The target is a bacterial Dabb family protein: MLAEIGRSRITARADPLGSPAMVRHILLLQQRPDATAEEIDACRDGLASLVGPIPGLLDCHWGANVAPVERRDGFTHGFSMDFTDRASLEAYGPHPQHRVVAAKVRATFERVVVFDFEL

The starting binder is a 93-residue minibinder: GEEEKRRRKARLIEGYLGLFVEALREGLTRRAVERLERRVRAHARAEGLSEARARRIIRLMRAVIEDRRDYRTGAEETLALLRDALARSDSVQ

Predicted complex (target, then binder):
Amino acid sequence: MLAEIGRSRITARADPLGSPAMVRHILLLQQRPDATAEEIDACRDGLASLVGPIPGLLDCHWGANVAPVERRDGFTHGFSMDFTDRASLEAYGPHPQHRVVAAKVRATFERVVVFDFEL
Amino acid sequence: GEEEKRRRKARLIEGYLGLFVEALREGLTRRAVERLERRVRAHARAEGLSEARARRIIRLMRAVIEDRRDYRTGAEETLALLRDALARSDSVQ
């Protein structure tokens, strides 16, 4: 399991000639108690729509939490995004299209945890 | 039909933006934001929107206020972001 996780993106890792490492950007999200399915789906669709227009954003994977309830710590949803390098992730934050979607996420989810790591 | 829905949504968005502009001119202080929230609820109620929809609009406005703080954006950029967010929201109607 751990070895497979460490090797899942071998083709996307930095090469020995000094290319920057890819970054995986992970968010865990806890929905507001009165968030509607429509609001949650709009966040999912909005995040997915950022793949293409935003340079260096390679993919986005979204899902409802399927872990046993006692392991969820209240998080209801999550997503991951892979970026070409740290610079691409840093440019993503202030990107206008991301900020519109981020505002909807902030309006729909009451708690967010971010975990970023290099591949 | 669909054209009438689009015109109503556009009118509602302009109303919310006008209220937000007034709060922005007051400096988005705690008092200004509290007054904004009351005005948004009143505007939504006058247009027949539920309290739940008014709450969602208010949450969106608060998120935009946070974005402005985070990125130190000017008034025009802040309003453009709110307009975009409202246009994409089903809660406006």

The binder's third and fourth helices face a largely helical site on the target. One side is acidic, with Asp34, Glu38 and Glu39. The other runs from Gly93 to Thr108 and mixes basic Arg99, Lys104 and Arg106 with nonpolar Val100, Ala103 and Ala107.

All structures and binding effects here are predicted by a model, and none is an experimental result. Each variant is compared with the template, the best design so far. Mutations are always in the binder.

Problem: The binder's Arg56, in helix 3, packs against the target's Glu39 and forms a salt bridge with it, while loop residue Ser89 grazes the target's Lys104. What does Arg56Lys + Ser89Arg do?

Solution: The variant scores far below the template and is dropped. The model cannot place it reliably on the target, so its contacts are unknown, and neither mutation can be singled out.

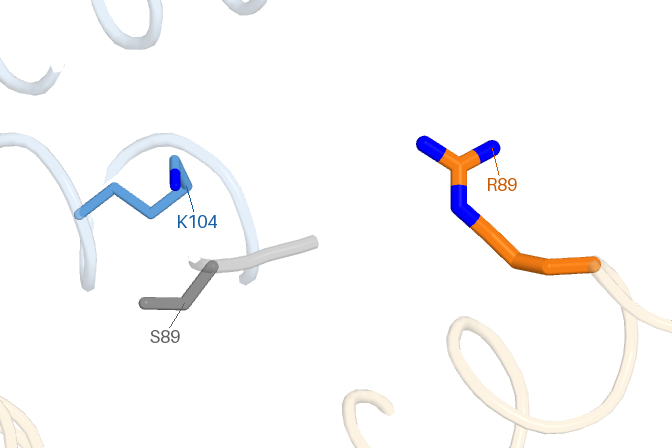
Ser89Arg near the target's Lys104, with the variant overlaid on the earlier pose; close-ups show the old side chain in gray, the new one in orange and target residues in blue. Each close-up shows one of several predicted models, with close polar atoms joined by dashes; the text counts only contacts that most of the models share.

Problem: Asp84, in helix 4, rests against the target's Val100. How does Asp84Glu fare?

Solution: Computed binding goes up, and the variant becomes the template. Glu84 touches the same valine. Its extra methylene may offer a better nonpolar surface while holding the charge farther away, though no new contact confirms this.

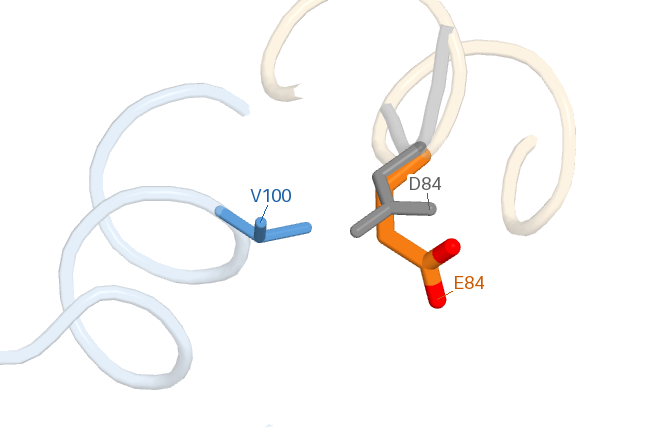
Asp84Glu beside the target's Val100.

Problem: In the binder's loops, Arg72 has no lasting contact with the target, and Asp90 lies near the target's Glu38, another negative charge. What follows from Arg72Glu + Asp90Pro?

Solution: The pair is predicted to be helpful, and both mutations are carried forward. Pro90 packs against the target's Glu38 and Ala42, Glu72 stays clear of the target, and the binder's Arg88 leaves Val100. Trading charge repulsion for packing is a plausible explanation, but the two mutations are not tested separately.

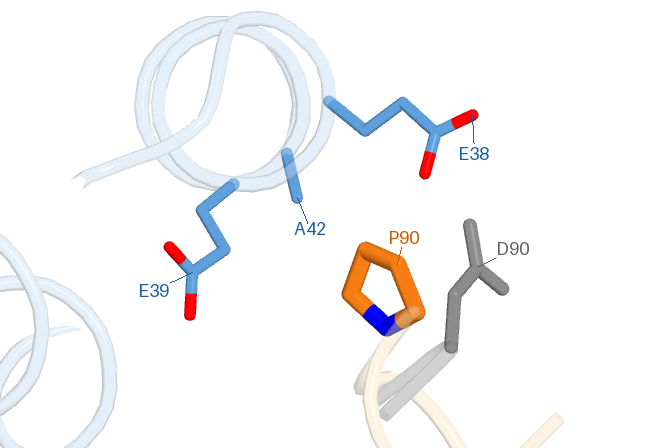
Asp90Pro with the target's Glu38, Glu39 and Ala42.

Problem: Arg56 packs and pairs with the target's Glu39 and, in this template, hydrogen-bonds to the backbone of Asp34. What is the effect of Arg56Gln?

Solution: The predicted effect is strongly positive, and Gln56 joins the template. It gives up the salt bridge but packs against the target's Glu39 and Ala107 and hydrogen-bonds to Thr108. Elsewhere, the binder's Leu81 reaches Val100, Ser89 hydrogen-bonds to Glu39, and Arg88 gains a backbone hydrogen bond with Lys104. A shorter, neutral side chain seems to let the whole interface settle.

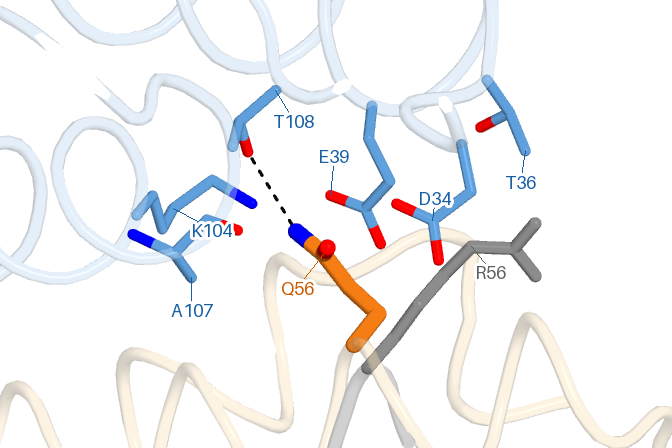
Arg56Gln among the target's Asp34, Glu39, Ala107 and Thr108.

Problem: Glu84 lies against the target's Val100, and loop residue Ser91 hydrogen-bonds to Glu39, partly through backbone. How does Glu84Arg + Ser91Arg compare?

Solution: It is far inferior by the score and is discarded. Arg84 still meets Val100, but Arg91 only brushes the target's Thr36 and Glu39. The binder's Gln56 also loses Ala107 and Thr108, and Leu81 loses Val100. The missing loop hydrogen bonds may matter, as may a new positive charge near the target's basic helix.

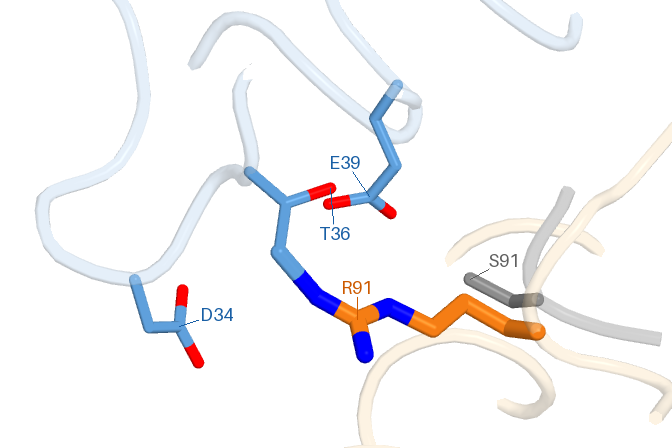
Ser91Arg near the target's Asp34, Thr36 and Glu39.

Problem: Pro90 now nestles against the target's Glu38, Glu39 and Ala42. What happens with Pro90Lys?

Solution: Computed binding goes down sharply, so proline stays. Lys90 touches only Glu38, while the binder's Gln56 parts from Ala107 and Thr108, and Leu81 from Val100. Proline's compact ring and restricted backbone probably hold the loop in a shape that supports contacts elsewhere.

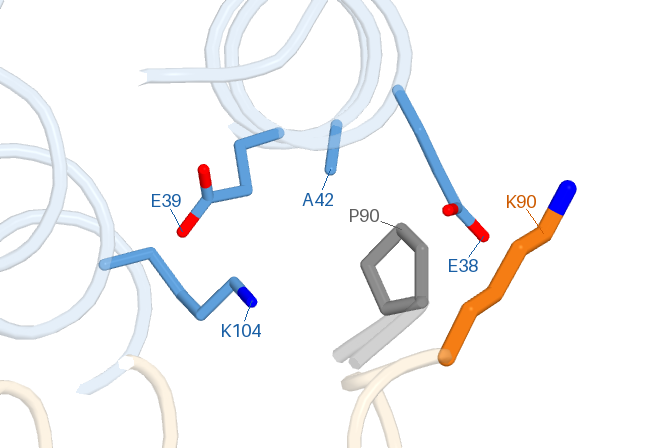
Pro90Lys with the target's Glu38, Glu39, Ala42 and Lys104.

Problem: Starting from the same proline and its contacts with Glu38, Glu39 and Ala42, what does Pro90Arg give?

Solution: This variant scores well below the template and is set aside. Arg90 forms a salt bridge with Glu38 but no longer packs on Glu39 or Ala42. The binder's Gln56 loses its bond to Thr108, and Arg88 lets go of Lys104. An ion pair apparently cannot make up for the proline's fit.

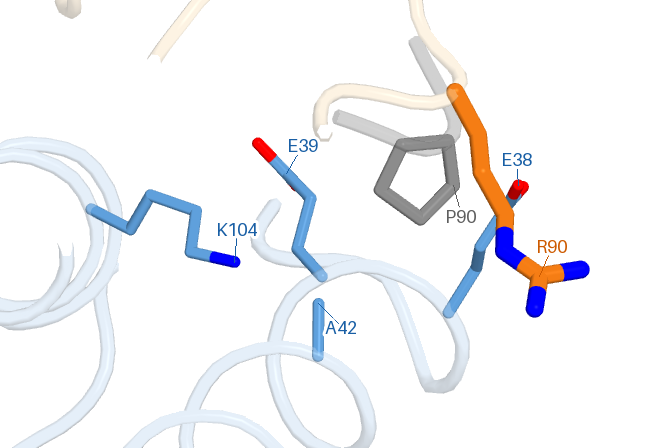
Pro90Arg with the target's Glu38, Glu39, Ala42 and Lys104.

Problem: Glu66, in helix 3, makes only glancing contact with the target's Arg106 in this template. What comes of Glu66Trp?

Solution: The mutation is predicted to be harmful and is not kept. Trp66 makes no closer contact, and the binder's Asp70 loses its salt bridge to Arg106. The ring seems to add bulk without useful packing, while removing a charge that complements the arginine.

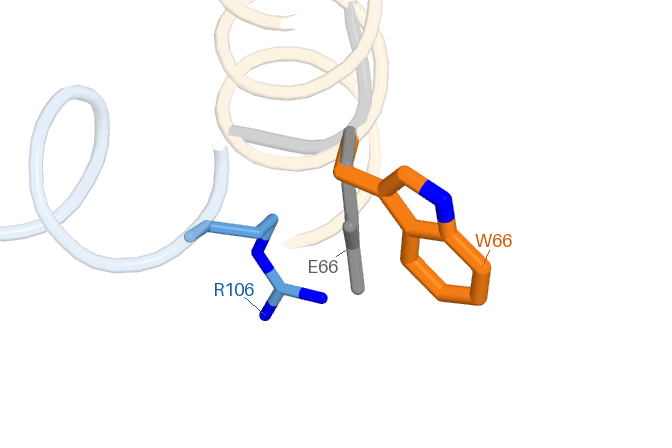
Glu66Trp near the target's Arg106.

Problem: Pro90 still sits against the target's Glu38, Glu39 and Ala42. How does Pro90His score?

Solution: It falls far below the template, which is retained. His90 packs on Glu38 alone, the binder's Gln56 loses Ala107 and Thr108, and Arg88 loses its hydrogen bond with Lys104. Histidine is usually neutral, so the pattern shared with lysine and arginine points to size or loop shape more than charge.

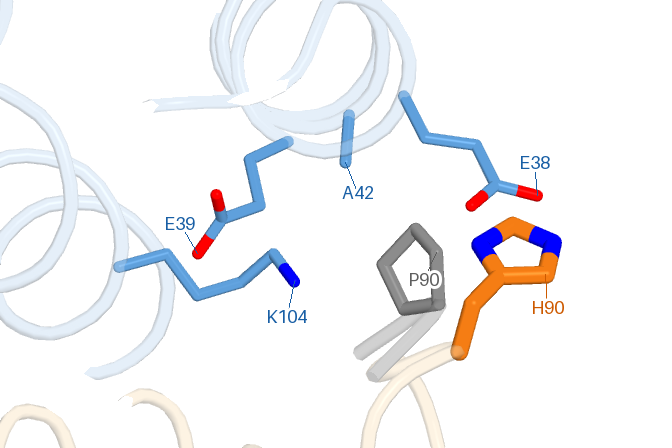
Pro90His with the target's Glu38, Glu39, Ala42 and Lys104.

Problem: Asp70, in helix 3, forms a salt bridge with the target's Arg106. What does Asp70Asn do?

Solution: It is predicted to be harmless, scoring about level with the template, which stays as it is. Asn70 has no stable target contact, and the binder's Ser89 and Ser91 each lose a hydrogen bond to Glu39. The salt bridge appears dispensable, though the contacts do not explain why these losses cost so little.

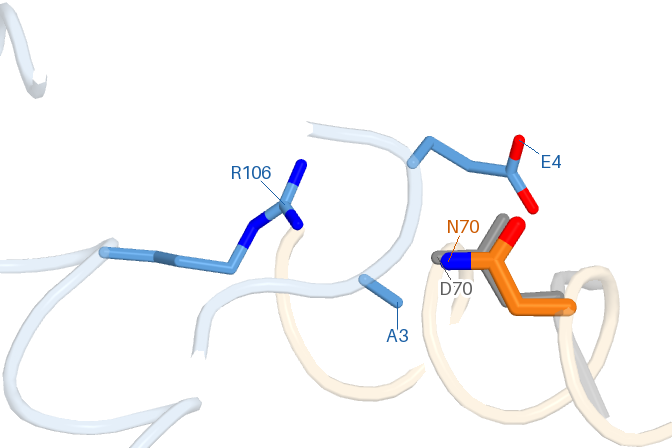
Asp70Asn with the target's Ala3, Glu4 and Arg106.

Problem: Tyr71, in helix 3, packs against the target's Pro94 and Arg99 and hydrogen-bonds to the Gly93 backbone, while Glu84 touches Val100. What is the result of Tyr71Asn + Glu84Thr?

Solution: The predicted effect is strongly negative, and both are left behind. Asn71 keeps only Arg99, Thr84 still touches Val100, and the binder's Ser89 and Ser91 each lose a bond to Glu39. Asparagine probably lacks tyrosine's reach and flat surface, but the threonine may contribute too.

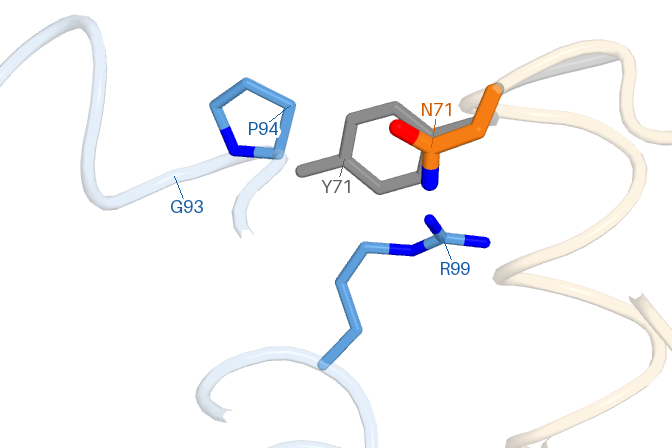
Tyr71Asn with the target's Gly93, Pro94 and Arg99.

Problem: Ala63, in helix 3, packs against the target's Ala103 and Arg106. How does Ala63Glu fare?

Solution: It is much inferior by the score, so alanine remains. No trustworthy bound structure emerges. The helices likely approach too closely here to admit a longer, charged side chain, even with an arginine nearby.

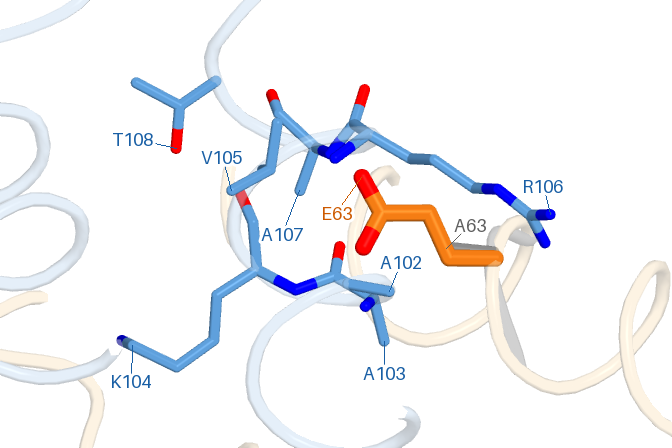
Ala63Glu against the target's Ala102 to Thr108, with the variant overlaid on the earlier pose.

Problem: Glu77, in helix 4, forms a salt bridge with the target's Arg99. What follows from Glu77Val?

Solution: Computed binding drops steeply, and the template is unchanged. The variant's position on the target is uncertain. Valine cannot pair with arginine, and its branched side chain is less favorable in a helix; either could explain the result.

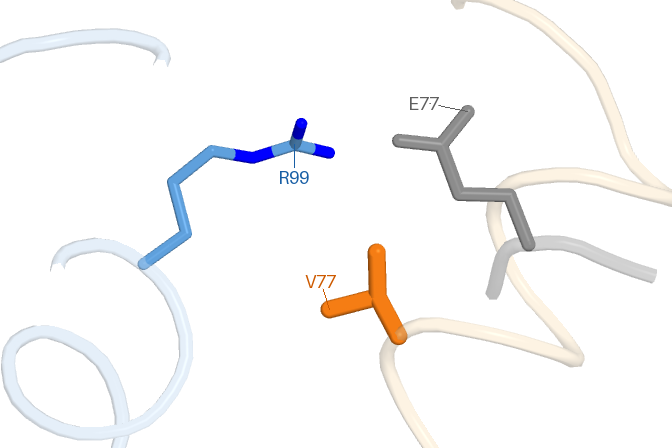
Glu77Val near the target's Arg99, with the variant overlaid on the earlier pose.

Problem: Gln56 packs against the target's Glu39 and Ala107 and hydrogen-bonds to Thr108. How does Gln56His compare?

Solution: The two score about the same, and glutamine is kept. His56 packs against all three residues and hydrogen-bonds to Glu39 instead, while the binder's Leu60 loses Ala103. A medium-sized, mostly neutral polar residue seems able to do the same job.

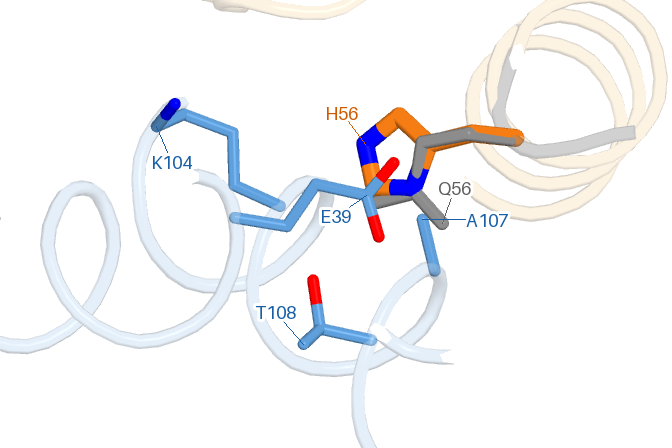
Gln56His among the target's Glu39, Lys104, Ala107 and Thr108.

Problem: Loop residue Thr73 just brushes the target's Arg99, and Ser91 hydrogen-bonds to Glu39. What does Thr73Tyr + Ser91Asn give?

Solution: The pair is predicted to be very harmful and is rejected. With no dependable model of the complex, the cause is open: tyrosine could crowd the interface, or asparagine could disturb the loop's hydrogen bonds.

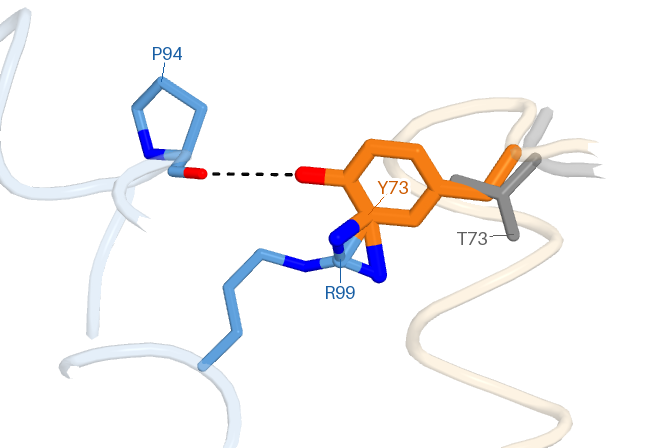
Thr73Tyr near the target's Pro94 and Arg99.

Problem: Arg55, in helix 3, forms a salt bridge with the target's Asp34, and Ala63 lies against Ala103 and Arg106. What happens with Arg55Asn + Ala63Glu?

Solution: The variant scores far below the template and is dropped. Its placement on the target is unresolved. Ala63Glu gives that result by itself, so this says little about Arg55.

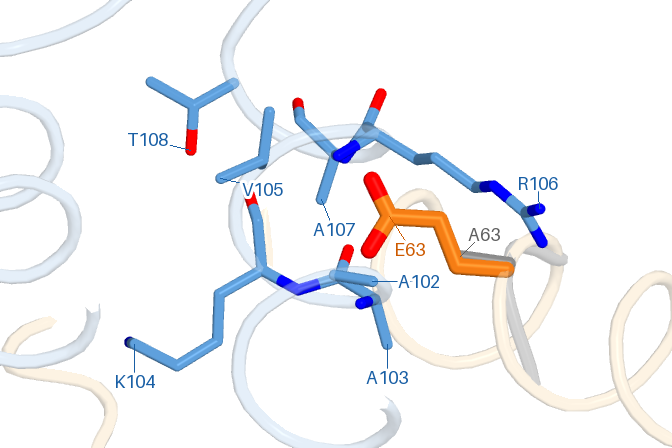
Ala63Glu beside the target's Ala102 to Thr108, with the variant overlaid on the earlier pose.

Problem: Gln56 bridges the target's Glu39, Ala107 and Thr108. What is the effect of Gln56Lys?

Solution: Computed binding goes down by a wide margin, so Gln56 stays. Lys56 behaves much like the original arginine, pairing with Glu39 and bonding to the Asp34 backbone while abandoning Ala107 and Thr108. The binder's Leu81 loses Val100, and Ser89 and Ser91 each lose a bond to Glu39. A long cation seems drawn toward the acidic side at the expense of the wider fit.

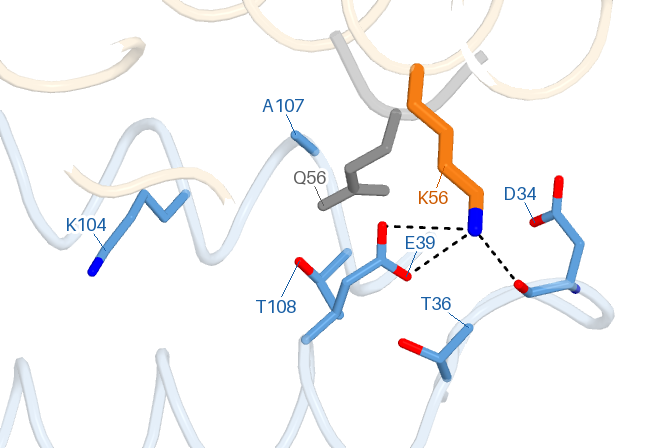
Gln56Lys among the target's Asp34, Glu39, Ala107 and Thr108.

The best design overall carries Arg56Gln + Arg72Glu + Asp84Glu + Asp90Pro and scores far above the start, with a confidently predicted interface: GEEEKRRRKARLIEGYLGLFVEALREGLTRRAVERLERRVRAHARAEGLSEARARQIIRLMRAVIEDRRDYETGAEETLALLREALARSPSVQ

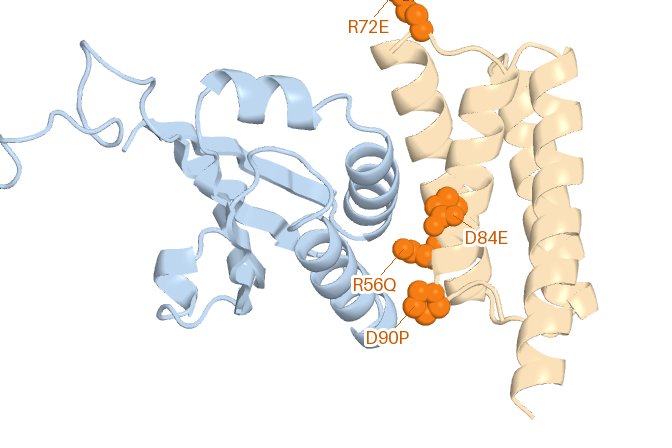
The whole final complex, with the target in pale blue, the binder in pale orange and side chains that differ from the start as orange spheres.

The predictions favor a binder that fits closely along the target's Arg99 to Thr108 stretch. Binder position 56 does best with a neutral polar residue, glutamine or histidine, spanning Glu39, Ala107 and Thr108. Position 63 favors small alanine against Ala103 and Arg106, position 77 an acid facing Arg99, and position 84 glutamate over aspartate at Val100. Proline at 90 suits the patch around Glu38 and Ala42. Tyr71 and Ser91 also look worth keeping, although they are changed only in pairs. The modelled interface further includes Leu60 and Leu81 packing on the target, Asp67 pairing with Arg99, and Arg55 and Arg59 pairing with Asp34, none of them tested alone.

The predictions disfavor lysine or arginine at 56, larger flexible residues at 90, glutamate at 63, tryptophan at 66 and valine at 77. Salt bridges need judging one by one: the one at 77 appears important, the one at 70 optional, and those at 56 and 90 come with a poorer predicted fit overall.